The binder covers a patch of short strands and loops on a bacterial enzyme of the class I/II aminotransferase fold, a family that depends on pyridoxal phosphate. The patch has a largely hydrophobic middle, with a glutamate at one side and a pair of arginines at the other. No experiment lies behind what follows: all structures are computed, and every outcome is a prediction drawn from them.

Target sequence: ATLAAALRAIEVLKEEPQRAQNLQHNVEFFLNALHAEGVEAYSPTAIIPIIIGDEQSALQVADELLANGVLAPAIRYPTVAKGTARLRVALMATHTEAELSQTAKLIGAAIRKYKK

Starting binder, a 93-residue helical miniprotein: PSVAERAKDLLQEILDNVDDEEYLFSKETVKRLNNMAQKVLEEAEKKGSKELRDLAIMIVWIADVIAMGAIDKEMAKKDFSEIIEYAEDIINQ

Predicted complex (target, then binder):
């Protein structure tokens, strides 16, 4: 039991560096995919806010994304300042490039559909 | 002062106090950042300035990671410094 716990701890430590590297790759890939869809975004981390601006539009975009299996909640007044409502996307190291590409396309399409 | 100068001044004030984690992660700090992002974004739209819009996006990002507790003070030192440099580039153009 003690040996097995020690081996599991070593395995977790090895996996943490690989997860960090995979996550960094996913962030860079996703930002590029968003930019290819005309979606402006910046983040050096897995937390990627996407400014929508209008509160109702942000809610509509978030609702459509959720209906398509994408969790990207809308953050709006009073949590943030009026006119800066945004989606908050959180990436996982386990996301595939295919998933990220499809998500970027869905975000771009939803933004275009509901923008004012 | 220009909106870029005001953004730089706020970011620098926060960076100067970044070792005070209660200050850094306070709701007031996040509120000040979001209010500044609003002002920068409004001016970016008024002037049609991509650089100001990018600055607003960067300020939104750091406000969000602070609000979520998804940044530590060492990373914050680096990130605030980089956003300040971007603001300075705008000011000096």
């Amino acid at each position: 039991a003690t040996l097995a716990a020690a081996l599991r701890a070593i395995e977790v430590l090895k996996e943490e560096p690989q997860r960090a590297q995979n996550l960094q790759h996913n962030v860079e890939f996703f930002l590029n995919a968003l930019h290819a869809e005309g979606v402006e975004a910046y983040s050096p981390t897995a937390i990627i806010p996407i400014i929508i601006g209008d509160e109702q539009s942000a809610l509509q975009v978030a609702d459509e994304l959720l209906a398509n299996g994408v969790l990207a909640p809308a953050i709006r007044y009073p949590t943030v300042a009026k006119g800066t409502a945004r989606l908050r996307v959180a990436l996982m190291a386990t996301h595939t490039e295919a998933e990220l590409s499809q998500t970027a396309k869905l975000i771009g399409a939803a933004i275009r559909k509901y923008k004012k | 002062p220009s909106v870029a100068e005001r953004a730089k001044d706020l970011l620098q004030e926060i960076l100067d106090n970044v070792d005070d984690e209660e200050y850094l992660f306070s709701k007031e700090t996040v509120k000040r950042l979001n209010n500044m992002a609003q002002k920068v974004l409004e001016e970016a739209e008024k002037k049609g300035s991509k650089e100001l819009r990018d600055l607003a996006i960067m300020i939104v990002w750091i406000a969000d990671v602070i609000a979520m507790g998804a940044i530590d003070k060492e990373m914050a030192k680096k990130d605030f410094s980089e956003i300040i440099e971007y603001a300075e580039d705008i000011i000096n153009q």

The starting design meets the target mainly through helix 4, with helix 3 alongside. Each trial makes its swaps in the baseline, the best design up to that point.

## Trial 1

Carrying R53Y+M58N, the modelled complex appears far less stable than the baseline. Both positions lie on helix 4, where the binder's Arg53 forms a salt bridge with target Glu40 and its Met58 rests against target Tyr42. Tyrosine cannot supply the positive charge, and asparagine is a short, polar substitute for a side chain that covers an aromatic ring. Either change could be costly, but the variant has no reliable placement on the target, so its contacts cannot be read.

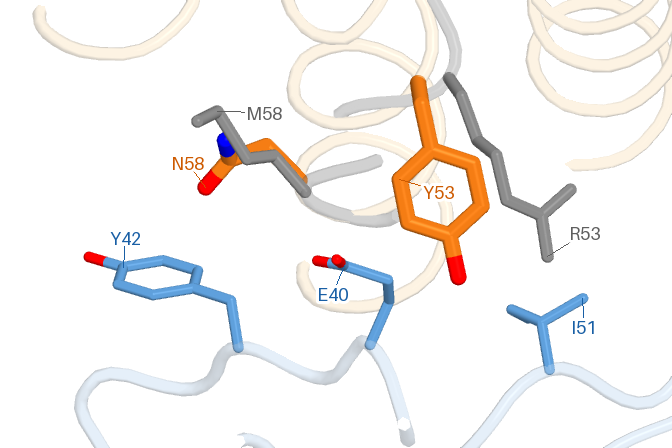
R53Y+M58N near target Glu40, Tyr42 and Ile51, with old side chains in gray, new ones in orange and target residues in blue, as in all the close-ups. In every panel, a dashed line is a polar contact in that particular model; only those that persist from model to model count as bonds in the text.

## Trial 2

Note on V30L+R53E: predicted affinity for the target weakens sharply. The binder's Val30, on helix 3, has no consistent contact with the target, whereas the swap at 53 puts a negative charge where the partner of target Glu40 sits. Binder Asp54 is already close to that glutamate, so three acidic groups would gather. Repulsion is a plausible cause, although the variant settles into no clear position and Leu30 is not tested alone.

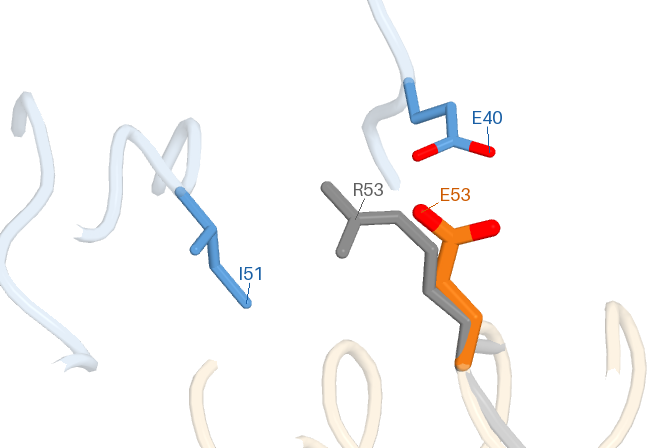
R53E overlaid on the baseline pose, near target Glu40 and Ile51.

## Trial 3

The predicted interaction between the target and the L41F+D64T variant suffers badly, leaving no dependable binding geometry. In the baseline, binder Asp64 on helix 4 forms salt bridges with both Arg86 and Arg88 of the target. Threonine is neutral and can replace neither. On helix 3, binder Leu41 only grazes target Ile51, Gly83 and Thr84, and a phenyl ring may fit poorly there. The missing charge is the more obvious suspect, but the two effects cannot be separated.

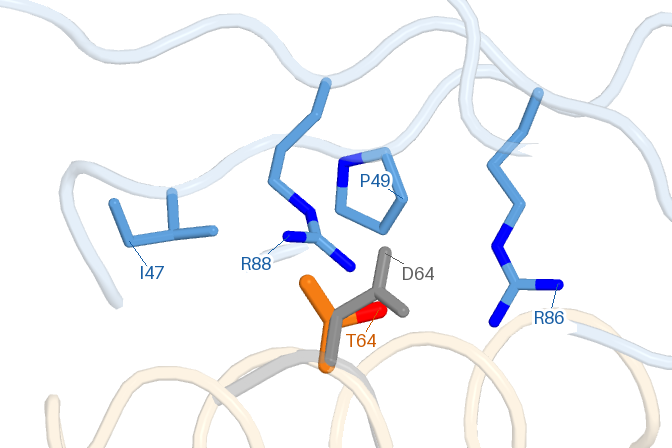
D64T placed on the baseline pose, with target Ile47, Pro49, Arg86 and Arg88.

## Trial 4

For R53A+M68E, computed binding shows a large loss relative to the baseline. Alanine at binder position 53 gives up the salt bridge to target Glu40. Further along helix 4, Met68 lies against target Ile47 and Arg88. A glutamate might seem a natural partner for that arginine, but it would also bring a charge up against the isoleucine. The variant's position is too uncertain to show whether any new pairing forms.

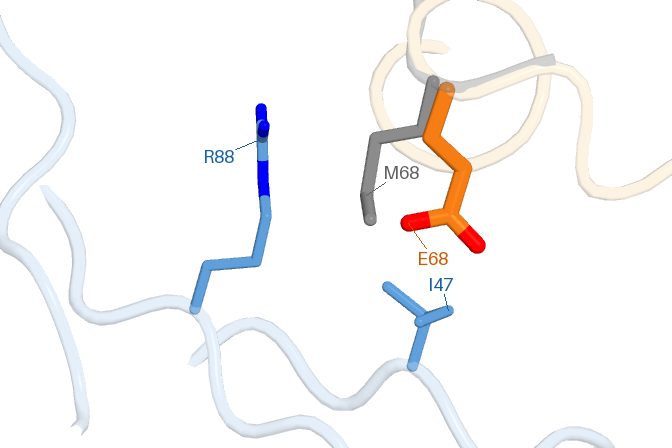
M68E superimposed on the baseline pose, beside target Ile47 and Arg88.

## Trial 5

N34P+D79V is predicted to impair binding severely, and the variant finds no convincing fit. The binder's Asn34, on helix 3, touches target Val80 and hydrogen-bonds to target Arg86. Proline cannot make that side-chain bond, and it lacks the backbone NH that a helix normally uses. Binder Asp79, on helix 5, only brushes target Pro44, so the proline seems the likelier source of trouble.

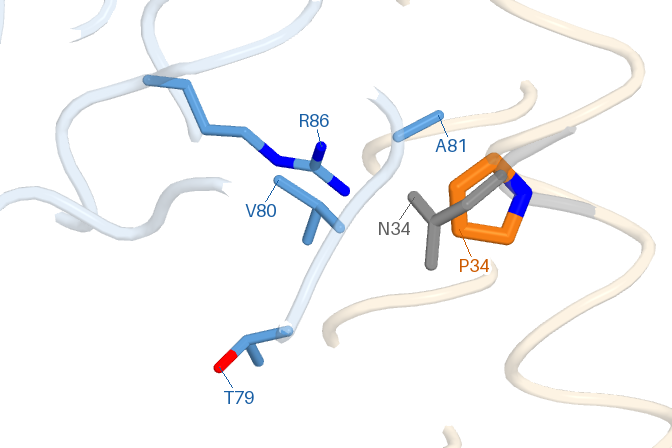
N34P overlaid on the baseline pose, with target Thr79, Val80, Ala81 and Arg86.

## Trial 6

Modelled engagement of the target by the N34F+V60W variant falls steeply. The binder's Val60, on helix 4, nestles among target Pro49, Ile51 and Arg86, a space that may be too tight for tryptophan. Phenylalanine at 34 removes the hydrogen bond to the same arginine. Two large rings crowding this region could hold the helices off the surface, though there is no trustworthy arrangement of the variant in which to check.

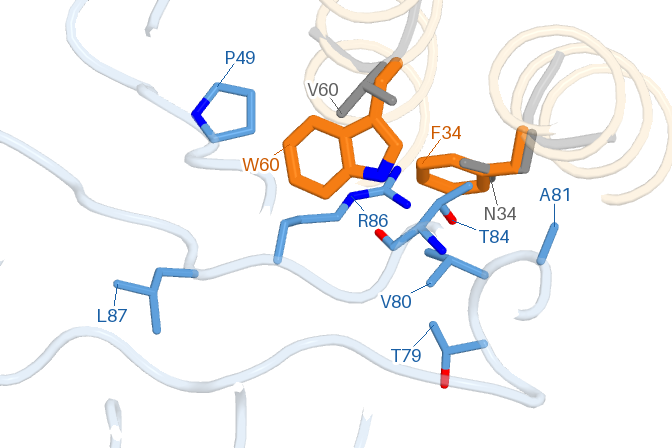
V60W and N34F set on the baseline pose, near target Pro49, Val80, Thr84 and Arg86.

## Trial 7

With R53K+V60D, the complex is predicted to be much less stable than the baseline, and the binder's location becomes uncertain. Lysine keeps the positive charge facing target Glu40, making it the milder swap. Aspartate at binder position 60 is near target Arg86, but would also lie against Pro49 and Ile51. Stripping water from a carboxylate in such nonpolar surroundings is expensive, which may outweigh any attraction to the arginine.

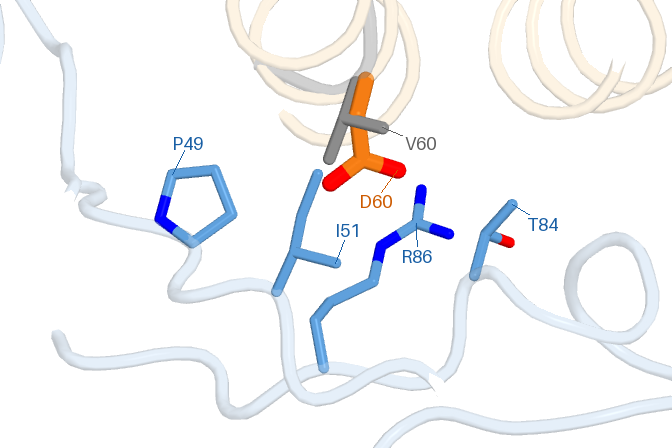
V60D placed on the baseline pose, among target Pro49, Ile51, Thr84 and Arg86.

## Trial 8

Note on N34E+W61V: expected affinity drops a long way, with no well-defined complex. Binder Trp61, on helix 4, has the broadest reach of any interface residue. It lies across target Tyr42, Ser43, Pro44, Thr45 and Pro49, and hydrogen-bonds to Ser43, Thr45 and the backbone of Ile47. Valine offers a fraction of that surface and no polar group. Glutamate at 34 could in principle pair with target Arg86, but its own effect is hidden by the simultaneous loss of the tryptophan.

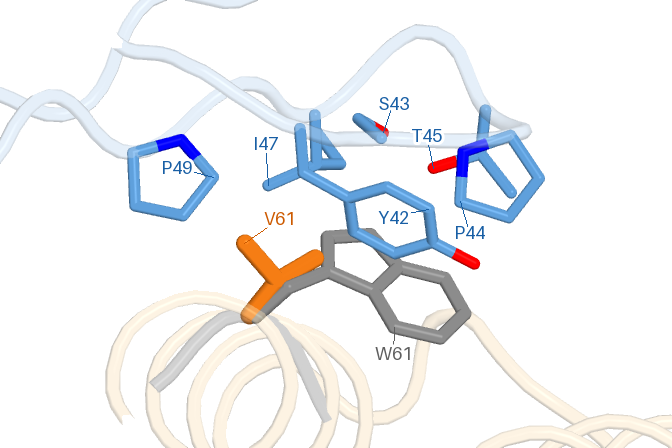
W61V superimposed on the baseline pose, with target Tyr42, Ser43, Pro44, Thr45, Ile47 and Pro49.

## Trial 9

The predicted interaction between the target and the K47T+K73V variant benefits clearly. Neither binder position, 47 on helix 3 or 73 on helix 5, holds a lasting contact with the target before or after the swap, so contacts do not explain the gain. Removing two lysines lowers the binder's positive charge and might alter how its helices settle, but that is conjecture. Both swaps enter the baseline.

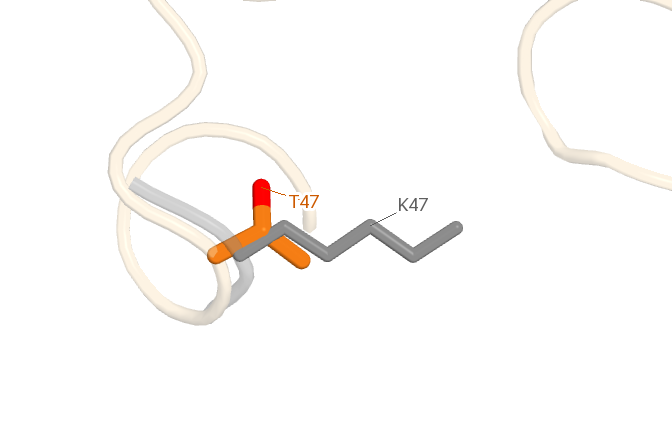
K47T on the binder, with no target residue near enough to be drawn.

## Trial 10

Computed binding of the R53K+F80L variant shows a plain gain over the baseline. Binder Lys53 keeps the salt bridge to target Glu40, though not the additional packing that arginine provides. Position 80, on helix 5, stays out of steady contact as either phenylalanine or leucine, so the source of the gain is unclear. Lysine is evidently acceptable at 53, which points to V60D as the problem in trial 7, albeit in a slightly different background. Both swaps are carried forward.

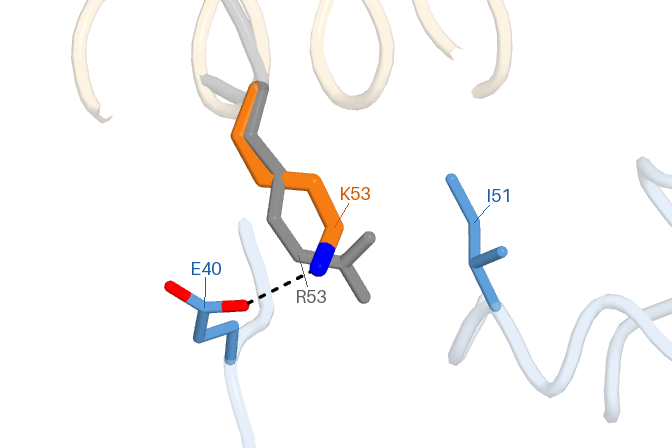
R53K beside target Glu40 and Ile51.

## Trial 11

M68L+E82K appears to improve binding in the model by a clear margin. Binder Leu68 meets the same target residues as the methionine, Ile47 and Arg88. Leucine is hydrophobic, favors helices and has less flexibility to lose on binding, which may suit this spot. Binder position 82, on helix 5, reverses its charge without a steady target contact in either form. Neither swap can be credited alone, and both join the baseline.

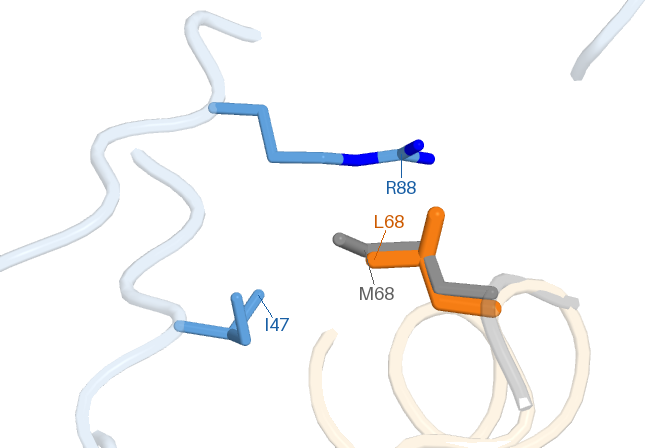
M68L next to target Ile47 and Arg88.

## Trial 12

Predicted engagement of the target by the N34I+D79K variant wanes dramatically, and no definite binding mode remains. Isoleucine could plausibly pack against target Val80, but it cannot reproduce the hydrogen bond from binder Asn34 to target Arg86. The other swap reverses a charge at the rim, where binder Asp79 now skims target Tyr42 and Pro44. All four variants that replace Asn34 fare poorly, suggesting a need for its small, neutral amide, although each carries a second swap.

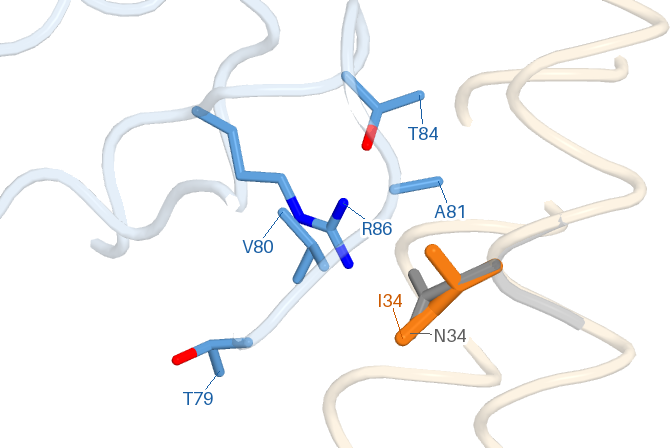
N34I overlaid on the baseline pose, near target Val80, Ala81, Thr84 and Arg86.

## Trial 13

Bearing L41M+K53P, the computed complex looks far less stable than the baseline. Binder Leu41 by now rests against target Thr84, and methionine is a fairly conservative replacement. Proline at 53 both removes the salt bridge to target Glu40 and risks distorting helix 4, the main binding helix. It is the more probable cause, though the variant cannot be placed well enough to tell.

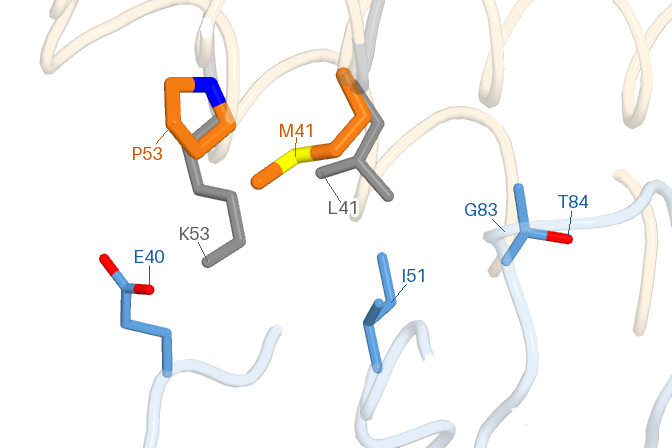
L41M+K53P set on the baseline pose, with target Glu40, Ile51, Gly83 and Thr84.

## Trial 14

Note on I57A+M58L: predicted affinity is greatly reduced, and the binder's orientation is unresolved. Binder Ile57, on helix 4, fills the space between target Glu40, Ala41, Tyr42 and Ile51, and alanine would probably leave a hollow there. Leucine at 58 remains hydrophobic, but its branched shape may meet Tyr42 differently from methionine. Staying nonpolar is apparently not enough for this pair; size and shape seem to count too.

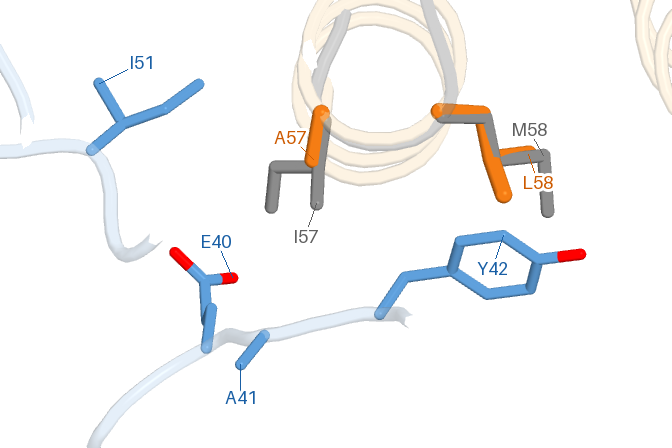
I57A+M58L placed on the baseline pose, with target Glu40, Ala41, Tyr42 and Ile51.

## Trial 15

The predicted interaction between the target and the Q38R+D79G variant is essentially unaffected. Binder Gln38, on helix 3, lies against target Ala81 and Thr84 and hydrogen-bonds to the backbone of Lys82. Arginine retains both packing contacts but loses the bond. Glycine at 79 gives up the light touch on target Tyr42 and Pro44, and binder Met75 loses contact with target Thr45. These edge interactions seem dispensable, unless the swaps offset each other. The baseline stays as it is.

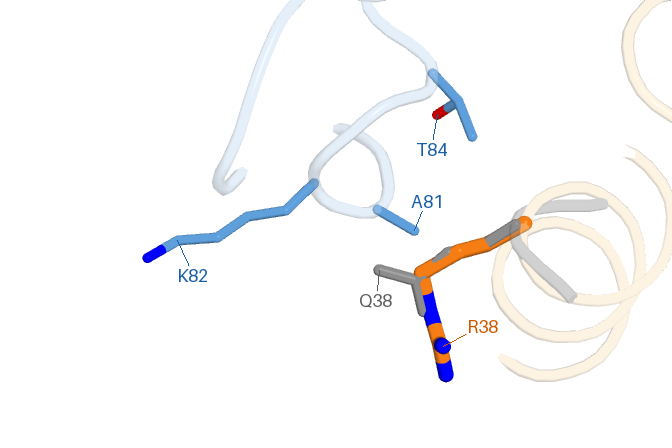
Q38R near target Ala81, Lys82 and Thr84.

## Trial 16

For Q38N+D79Y, modelled binding shows a heavy loss relative to the baseline. The shorter Asn38 of the binder still reaches target Thr84, but loses Ala81 and the bond to the Lys82 backbone. Binder Tyr79 settles against target Pro44, and Met75 again parts from target Thr45. Since trial 15 loses the same bond and the same Met75 contact at no net cost, the likelier causes are the shorter reach at 38, the bulky ring at 79, or both. Neither swap is kept.

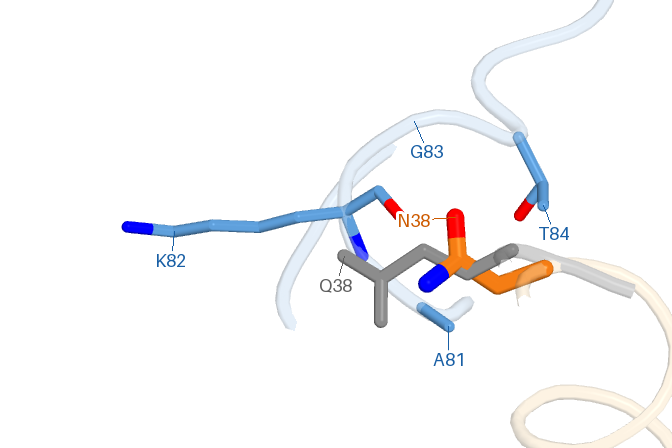
Q38N near target Ala81, Lys82, Gly83 and Thr84.

## What the target wants

The best design is the baseline set in trial 11, carrying K47T+R53K+M68L+K73V+F80L+E82K. It is predicted to bind far better than the start, with a confidently modelled interface. Four of its six swaps have no steady target contact, so the contacts leave much of the gain unexplained.

Final binder sequence: PSVAERAKDLLQEILDNVDDEEYLFSKETVKRLNNMAQKVLEEAEKTGSKELKDLAIMIVWIADVIALGAIDVEMAKKDLSKIIEYAEDIINQ

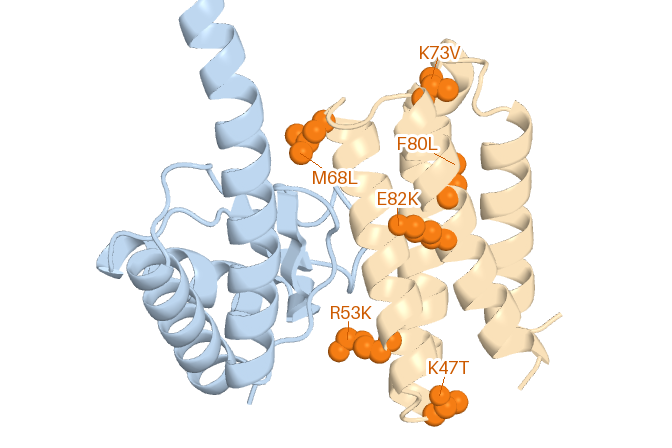
The whole final complex, with the target in pale blue, the binder in pale orange and side chains that differ from the start as orange spheres.

The predictions favor keeping the nonpolar face of binder helix 4. Ile57 supplies bulk against target Ala41, Tyr42 and Ile51, and compact Val60 fits by Pro49 and Ile51. Trp61 spans the loop from Tyr42 to Thr45 while hydrogen-bonding to Ser43 and Thr45. Met58 covers target Tyr42, and Val65 and Leu68 cover target Ile47.

Around this core, they favor complementary charges: binder Asp64 between target Arg86 and Arg88, and a positive side chain at 53 facing target Glu40, which binder Lys50 also pairs with in the final design. Binder Asp54 remains near that glutamate, a possible repulsion that goes untested. On helix 3, the preference is for Asn34 bonded to target Arg86, Leu41 against Thr84, and a side chain at 38 long enough to reach Ala81, either glutamine or arginine.

Because every swap is tested in a pair, the cautions are inferences. The predictions argue against shrinking Ile57 or Trp61, enlarging Val60, putting acids at 60 or 68, removing the charge at 53 or 64, replacing Asn34, and introducing proline into the contacting helices.